# Reading mutations in a minibinder for a putative acetyltransferase

The target is a putative GCN5-like N-acetyltransferase from Peptoclostridium, possibly a single domain of it.

Target sequence: MLSKGEKTLIRRMEREDVDAMVTWPPYEDPLLKDYSFPQFTHGERDVWYGIKNSGLKKCFTVLTISGEVIGYISLRNVNIFSKKAEMGIVFSPKYVDAGYGRDAIKAFLDYYFNGMKYKKLVLRVAAFNRRAYRCYLACGFKYVDKSYMKVNIKKSDIPKDEEFKREKVFIKRGDKIKALFYRMEIST

Its site combines a largely helical face, including F40, E44, V47, W48, I51 and K52, with a strand and loop running from M149 to N152. The binder has 63 residues and three helices, with a loop joining the second to the third.

Starting binder: MKEEIKEIYEMFKDVMEKLGITEEDLEEYAEENISEGQDIDAQLVIAVQRMKKEKLEKQKKEN

Predicted starting complex, target first:
């Protein structure tokens, strides 16, 4: 165990954790479908696990206190000289909206800054993922900039939301749909 | 996404080259099928396995 929050435990990811992740239900919201963990075959799980942990990259499993695998945190673009990395994070849809995400992120940040002695953590979050954006703000991440990124979202799945229109959360570039993403960071 | 494609292609390079699948082929597939703002590694693992399956199925039918 590397860190413990009120509801969550953080440790290094083990290969067997991927077997638990493939059992997670998919996200029902079409905007979040790409955050669903894929139905990997056993061979695909081995490859994915290897990629996530290759080179300087590291993955961590988020568990409940009772030991259920509910999410993972990945570090990529790791710079051992500047002590900076980029975080990715995925949770089972079963565990969204109950404070598990915030608890896990805070527990991870304690390990990241105090255990690993790193200095800056960066992430990107879709503007349409309002819950995640608010969660990162509550954890102390600060907005840095924004950019449009290509997404595989059908035009028919884009909500008729007035705020999304005013903020231009989705735009069309030729035949492709792009979504607004925020880059956020937190420093010690 | 370009760095992730390169890394994934290098990890599967032997199989991809044997099947005649280039890094550019993977890049084109990713352009049409993968969202940049999510877990790209997961999507690329699936893409490689699907492209491999499709090539092997074509080779079976031709033989």
């Amino acid at each position: 165990m590397l860190s413990k929050g009120e509801k969550t435990l953080i440790r290094r990811m083990e290969r067997e954790d991927v077997d638990a992740m493939v059992t997670w239900p998919p996200y029902e919201d079409p905007l979040l479908k790409d955050y669903s963990f894929p139905q990997f075959t056993h061979g695909e799980r081995d490859v994915w696990y290897g990629i996530k942990n290759s080179g300087l990259k590291k993955c961590f499993t988020v568990l409940t206190i009772s030991g259920e695998v509910i999410g993972y945190i990945s570090l990529r673009n790791v710079n051992i000289f500047s002590k900076k990395a980029e975080m990715g994070i995925v949770f089972s849809p079963k565990y969204v909206d109950a404070g598990y995400g915030r608890d896990a992120i805070k527990a991870f940040l304690d390990y990241y800054f105090n255990g690993m002695k790193y200095k800056k953590l960066v992430l990107r979050v879709a503007a349409f993922n309002r819950r995640a954006y608010r969660c990162y703000l509550a954890c102390g991440f600060k907005y840095v900039d924004k950019s449009y990124m290509k997404v595989n979202i059908k035009k028919s799945d884009i909500p008729k939301d007035e705020e999304f229109k005013r903020e231009k959360v989705f735009i069309k570039r030729g035949d492709k749909i792009k979504a607004l993403f925020y880059r956020m960071e937190i420093s010690t | 996404m370009k760095e992730e494609i390169k890394e994934i292609y290098e990890m599967f390079k032997d199989v991809m080259e044997k099947l005649g699948i280039t890094e550019e082929d993977l890049e084109e597939y990713a352009e049409e099928n993968i969202s940049e703002g999510q877990d790209i590694d997961a999507q690329l693992v699936i893409a490689v396995q699907r492209m491999k399956k499709e090539k092997l199925e074509k080779q079976k039918k031709e033989n």

All structures and binding outcomes here are computed, not measured. Each candidate mutates the incumbent, the best binder so far, and is compared with it.

## Candidate 1

Q: What does E36→D + D39→Y do in the binder's loop?

A: It is less likely to bind, by the model. Binder E36 normally hydrogen-bonds to the backbone of target K150, while D39 pairs with target K52 and Y72. The mutant cannot be placed reliably, and either the shorter acid or the bulky, uncharged ring could be responsible.

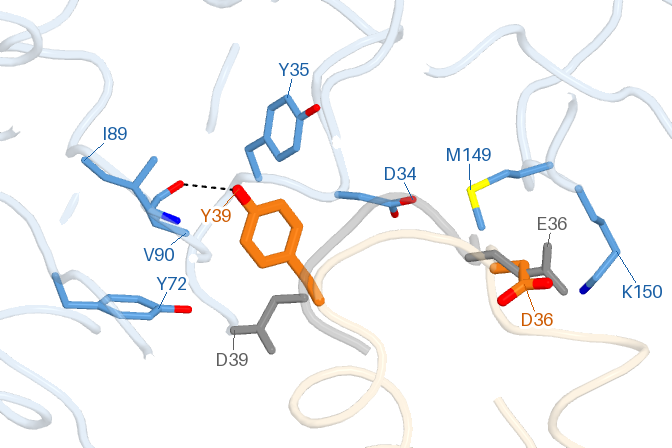
E36→D + D39→Y near target Y72, M149 and K150, with old side chains gray, new ones orange and target residues blue. Only one of the repeated predictions is pictured each time, with dashes for its possible hydrogen bonds; only those that persist from model to model count as bonds in the text.

## Candidate 2

Q: How does E3→A + E31→D, in the first two helices, compare?

A: The score is about level, so the incumbent stays. Binder position 3 has no lasting target contact either way. Position 31 still bonds to target K150 through its backbone, which may explain why a shorter side chain is tolerated.

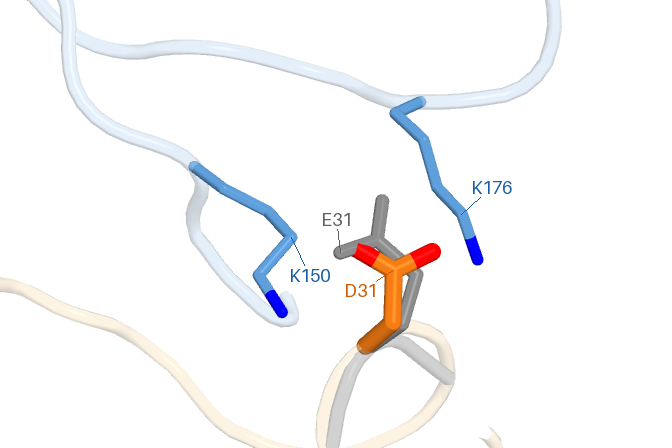
E31→D with target K150 and K176.

## Candidate 3

Q: What follows from S35→D in the loop?

A: Predicted binding is essentially unchanged, and S35 stays. The aspartate trades a hydrogen bond to target D34 for like-charge proximity. Meanwhile binder E32 gains a salt bridge to target K176 and binder D39 a hydrogen bond to target W48, possibly offsetting the repulsion.

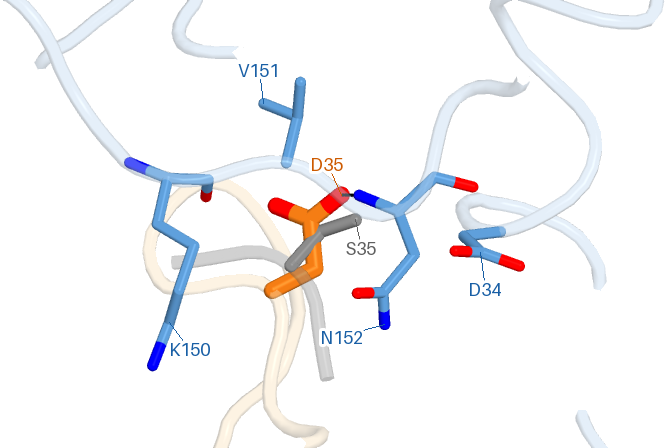
S35→D among target D34, V151 and N152.

## Candidate 4

Q: How does the loop respond to Q38→H + D39→I?

A: This candidate is far inferior by the score. Binder Q38 had rested against target D34 and Y35, and no dependable pose remains. Isoleucine cannot reproduce the salt bridge from binder D39 to target K52, a plausible cost, though the histidine may contribute.

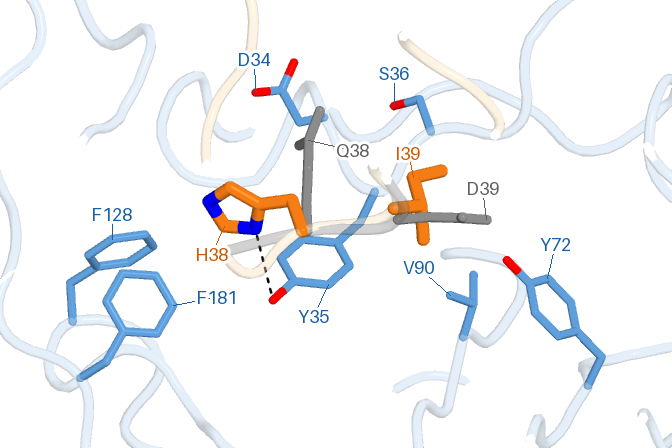
Q38→H + D39→I near target D34, Y35 and Y72.

## Candidate 5

Q: What about N33→H + A42→G, in the second and third helices?

A: The model rates it more likely to bind, and it becomes the incumbent. Binder H33 keeps the backbone bond to target N152. Binder A42 had leaned on target P38, whereas glycine only grazes target F40 and W48. Binder D39 switches its hydrogen bond from target Y72 to W48. Removing the methyl may let the helix settle differently, but this pair cannot separate the two mutations.

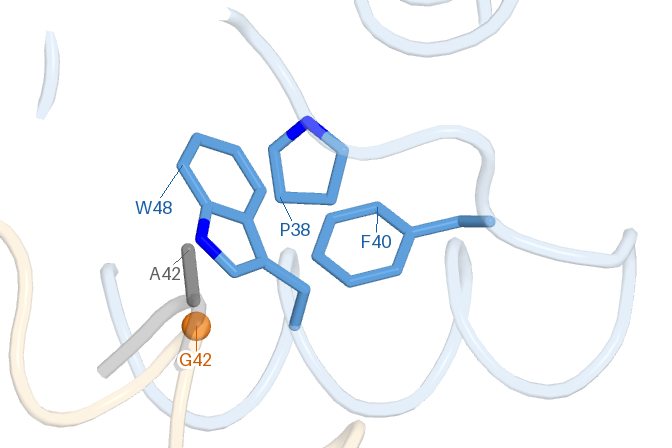
A42→G beside target P38, F40 and W48.

## Candidate 6

Q: What comes of Q49→N in the third helix?

A: Superior by the score, it takes over as incumbent. The glutamine merely lay against target E44, while asparagine also hydrogen-bonds to it. The shorter amide seems better placed for that carboxylate, even though binder S35 loses its bond to target D34.

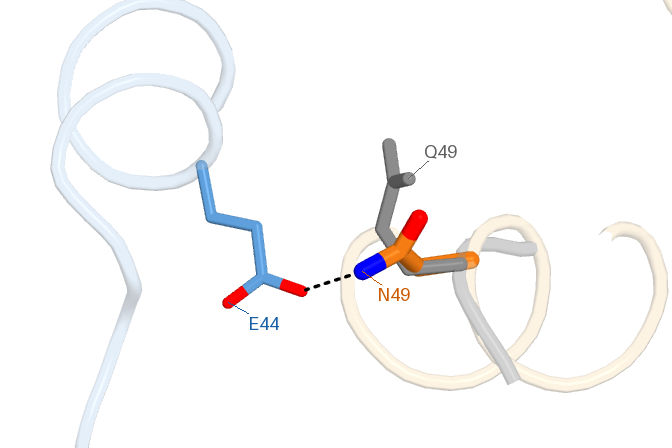
Q49→N next to target E44.

## Candidate 7

Q: How does E4→I + H33→N, in the first two helices, fare?

A: By the model, it is much less likely to bind. Isoleucine removes the salt bridge from binder E4 to target R76 and finds no steady partner. Binder position 33 loses its backbone bond to target N152. Either loss could matter.

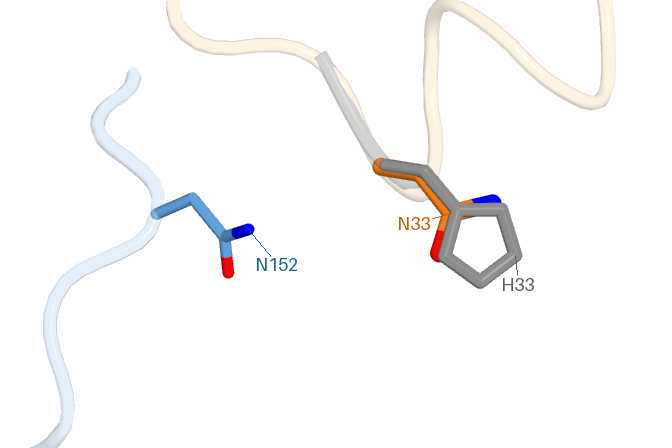
H33→N with target N152.

## Candidate 8

Q: What is the effect of I34→L in the loop?

A: The result is inferior by the score. Both binder residues make the same backbone hydrogen bond to target K150, so the contacts offer no explanation. Isoleucine's β-branching may favor the extended shape this loop needs.

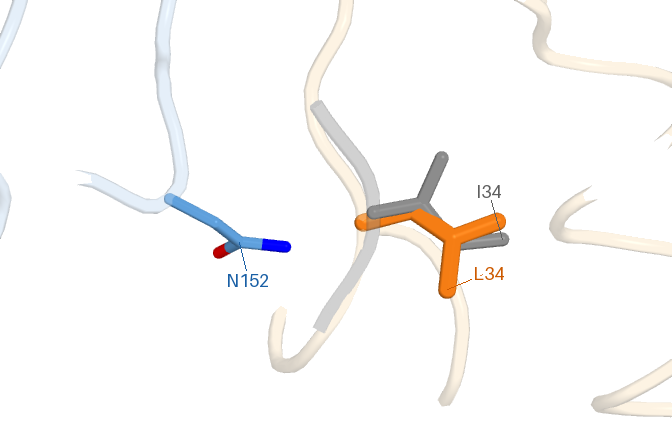
I34→L near target N152.

## Candidate 9

Q: What happens with D39→M + V45→S, in the loop and third helix?

A: Binding becomes far less likely, by the model, and the pose is uncertain. Methionine cannot replace the polar links from binder D39 to target W48 and K52. Serine is a small, polar substitute for binder V45, which covered target F40, E44 and W48. Both changes could hurt.

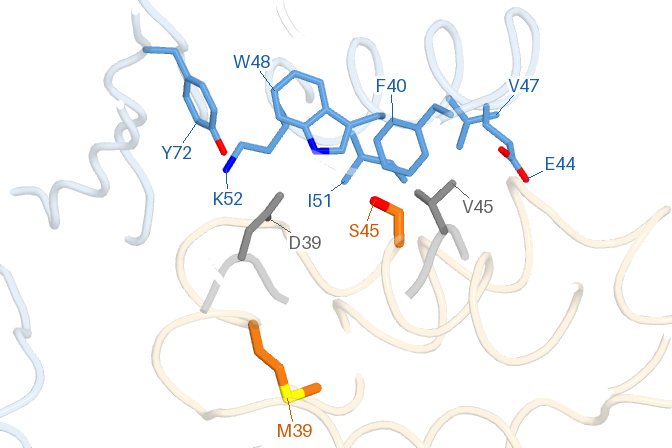
D39→M + V45→S near target F40, E44, W48 and K52.

## Candidate 10

Q: Where does Q38→D leave the loop?

A: The score finds it inferior. Binder Q38 had bonded to the backbone of target D34 and nestled against D34 and Y35. Aspartate gives up those contacts and puts a negative charge beside target D34, where repulsion is a likely penalty.

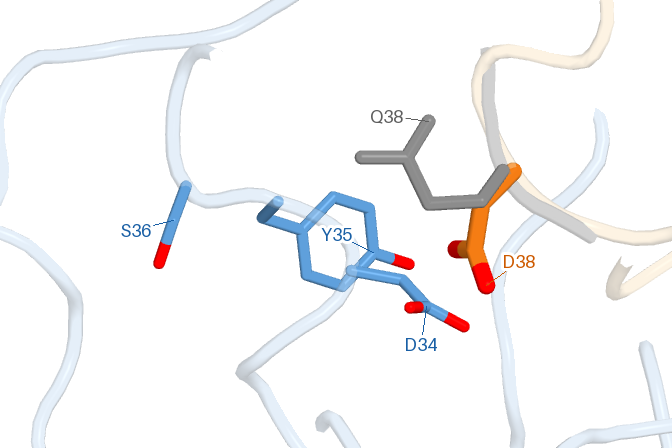
Q38→D beside target D34 and Y35.

## Candidate 11

Q: What does G42→A do to the third helix?

A: It makes binding less likely, by the model. Alanine again meets target P38, and binder S35 and D39 regain hydrogen bonds, so extra contacts need not mean a better design. This lone reversal supports glycine here, perhaps because space is tight.

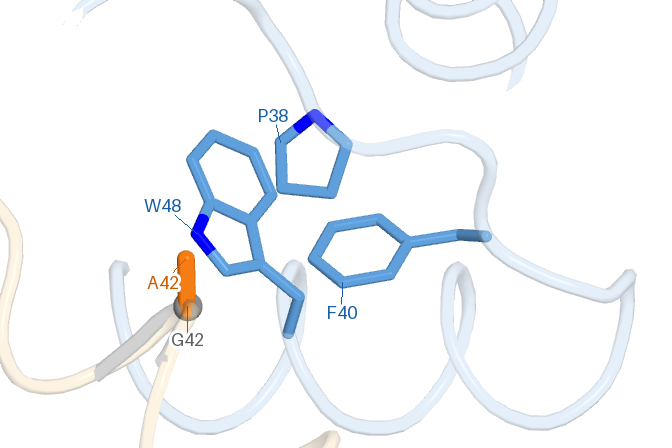
G42→A with target P38, F40 and W48.

## Candidate 12

Q: How do the loop mutations I34→L + Q38→D behave together?

A: The pair is greatly inferior by the score. Binder L34 keeps the backbone bond to target K150. Binder D38 now hydrogen-bonds to target Y35 but still sits near the like charge of target D34. The two separate penalties appear to accumulate.

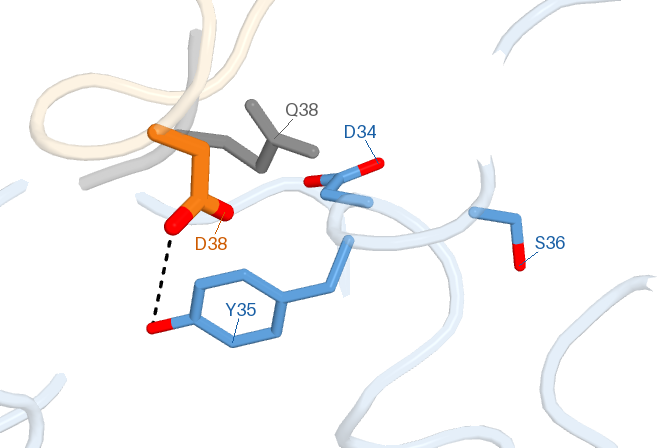
Q38→D near target D34, Y35 and S36.

## Candidate 13

Q: What results from E7→Q + Q38→G, in the first helix and loop?

A: This candidate is more likely to bind, by the model, and replaces the incumbent. Binder Q7 keeps a hydrogen bond to target S54 and exchanges the salt bridge with target K57 for another hydrogen bond. Binder D41 now pairs with K57, and binder V45 reaches target V47. Glycine only brushes target D34 and may free the loop to adjust. Neither mutation is tested alone.

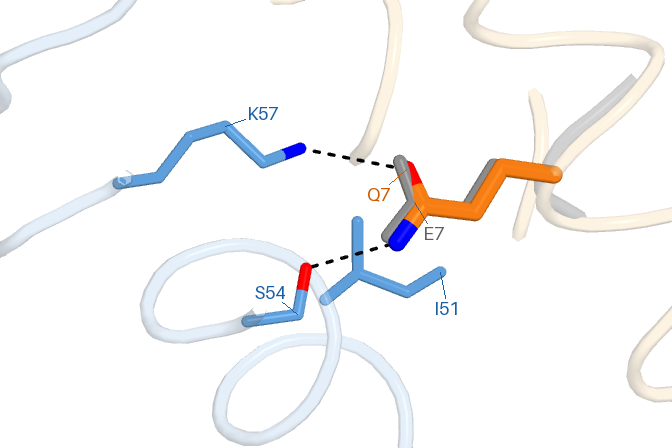
E7→Q with target I51, S54 and K57.

## Candidate 14

Q: How does I8→G + D41→S, in the first and third helices, perform?

A: By the score, it is markedly inferior. Both original binder residues pressed on target I51, and D41 also formed salt bridges with target K52 and K57. Glycine makes no stable contact and serine hardly any. Lost hydrophobic cover and lost charge pairing probably both contribute.

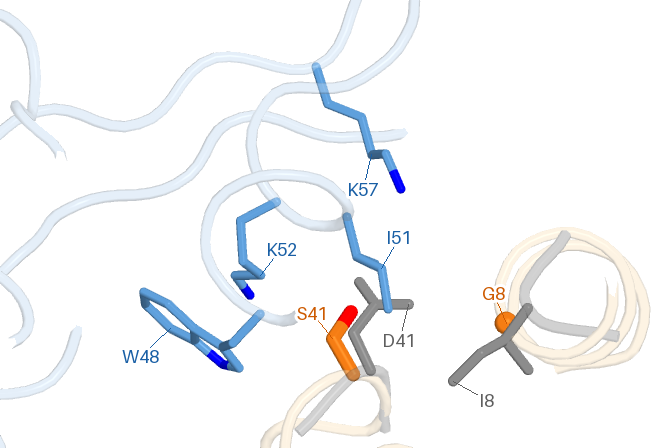
I8→G + D41→S near target I51, K52 and K57.

## Candidate 15

Q: What about E32→K + G42→A, in the second and third helices?

A: The score barely moves, and the incumbent stands. Lysine ends the salt bridge from binder E32 to target K176, while binder A42 now rests on target F40 rather than P38. That salt bridge looks dispensable here, and alanine's earlier penalty may depend on its surroundings.

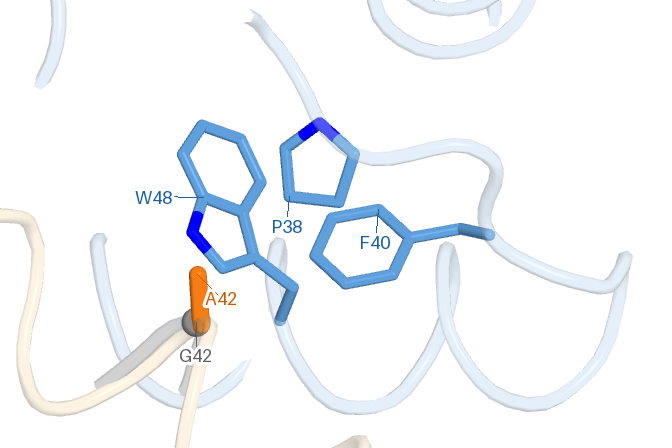
G42→A among target P38, F40 and W48.

## Candidate 16

Q: What follows from A30→V + S35→G, in the second helix and loop?

A: The model finds it far less likely to bind. Binder V30 gains a backbone bond to target K150, but glycine gives up serine's bond to target D34 and its fit against target V151 and N152. Neighboring binder E36 also loses contacts with K150. Since aspartate was tolerated at 35, having a side chain may be what matters, although valine could share the blame.

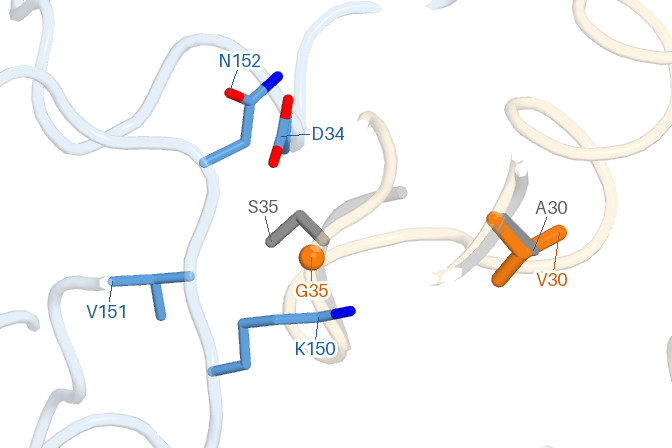
A30→V + S35→G near target D34, K150, V151 and N152.

## What this target wants

The best design is candidate 13, carrying E7→Q + N33→H + Q38→G + A42→G + Q49→N. By the model, it is far more likely to bind than the starting binder, and its predicted interface is confident.

Final binder: MKEEIKQIYEMFKDVMEKLGITEEDLEEYAEEHISEGGDIDGQLVIAVNRMKKEKLEKQKKEN

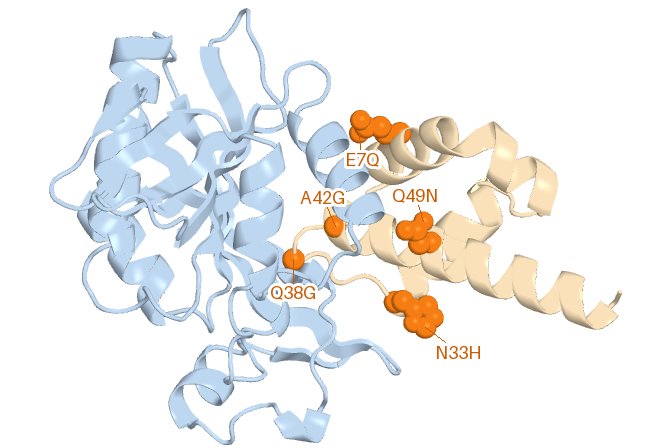
The whole final complex, with the target pale blue, the binder pale orange and side chains that differ from the start as orange spheres.

The predictions favor a binder whose residues 31 to 36 form backbone hydrogen bonds along target K150 to N152, with H33, I34, E36 and a small polar side chain at 35. Hydrophobic binder residues I8, M11, F12, V45 and I46 cover target I51, V47, W48, F40 and P38.

Binder aspartates at 39 and 41 complement target K52 and K57, and every candidate replacing one fares worse, though always alongside another mutation. Short N49 suits target E44, and neutral Q7 serves target S54 and K57. The best design has glycine at binder positions 38 and 42, with direct but context-dependent support only for 42.

The predictions argue against an acid at binder position 38, beside target D34, and against leucine at binder position 34. Less directly, they discourage stripping the side chains from binder positions 8, 35 and 45.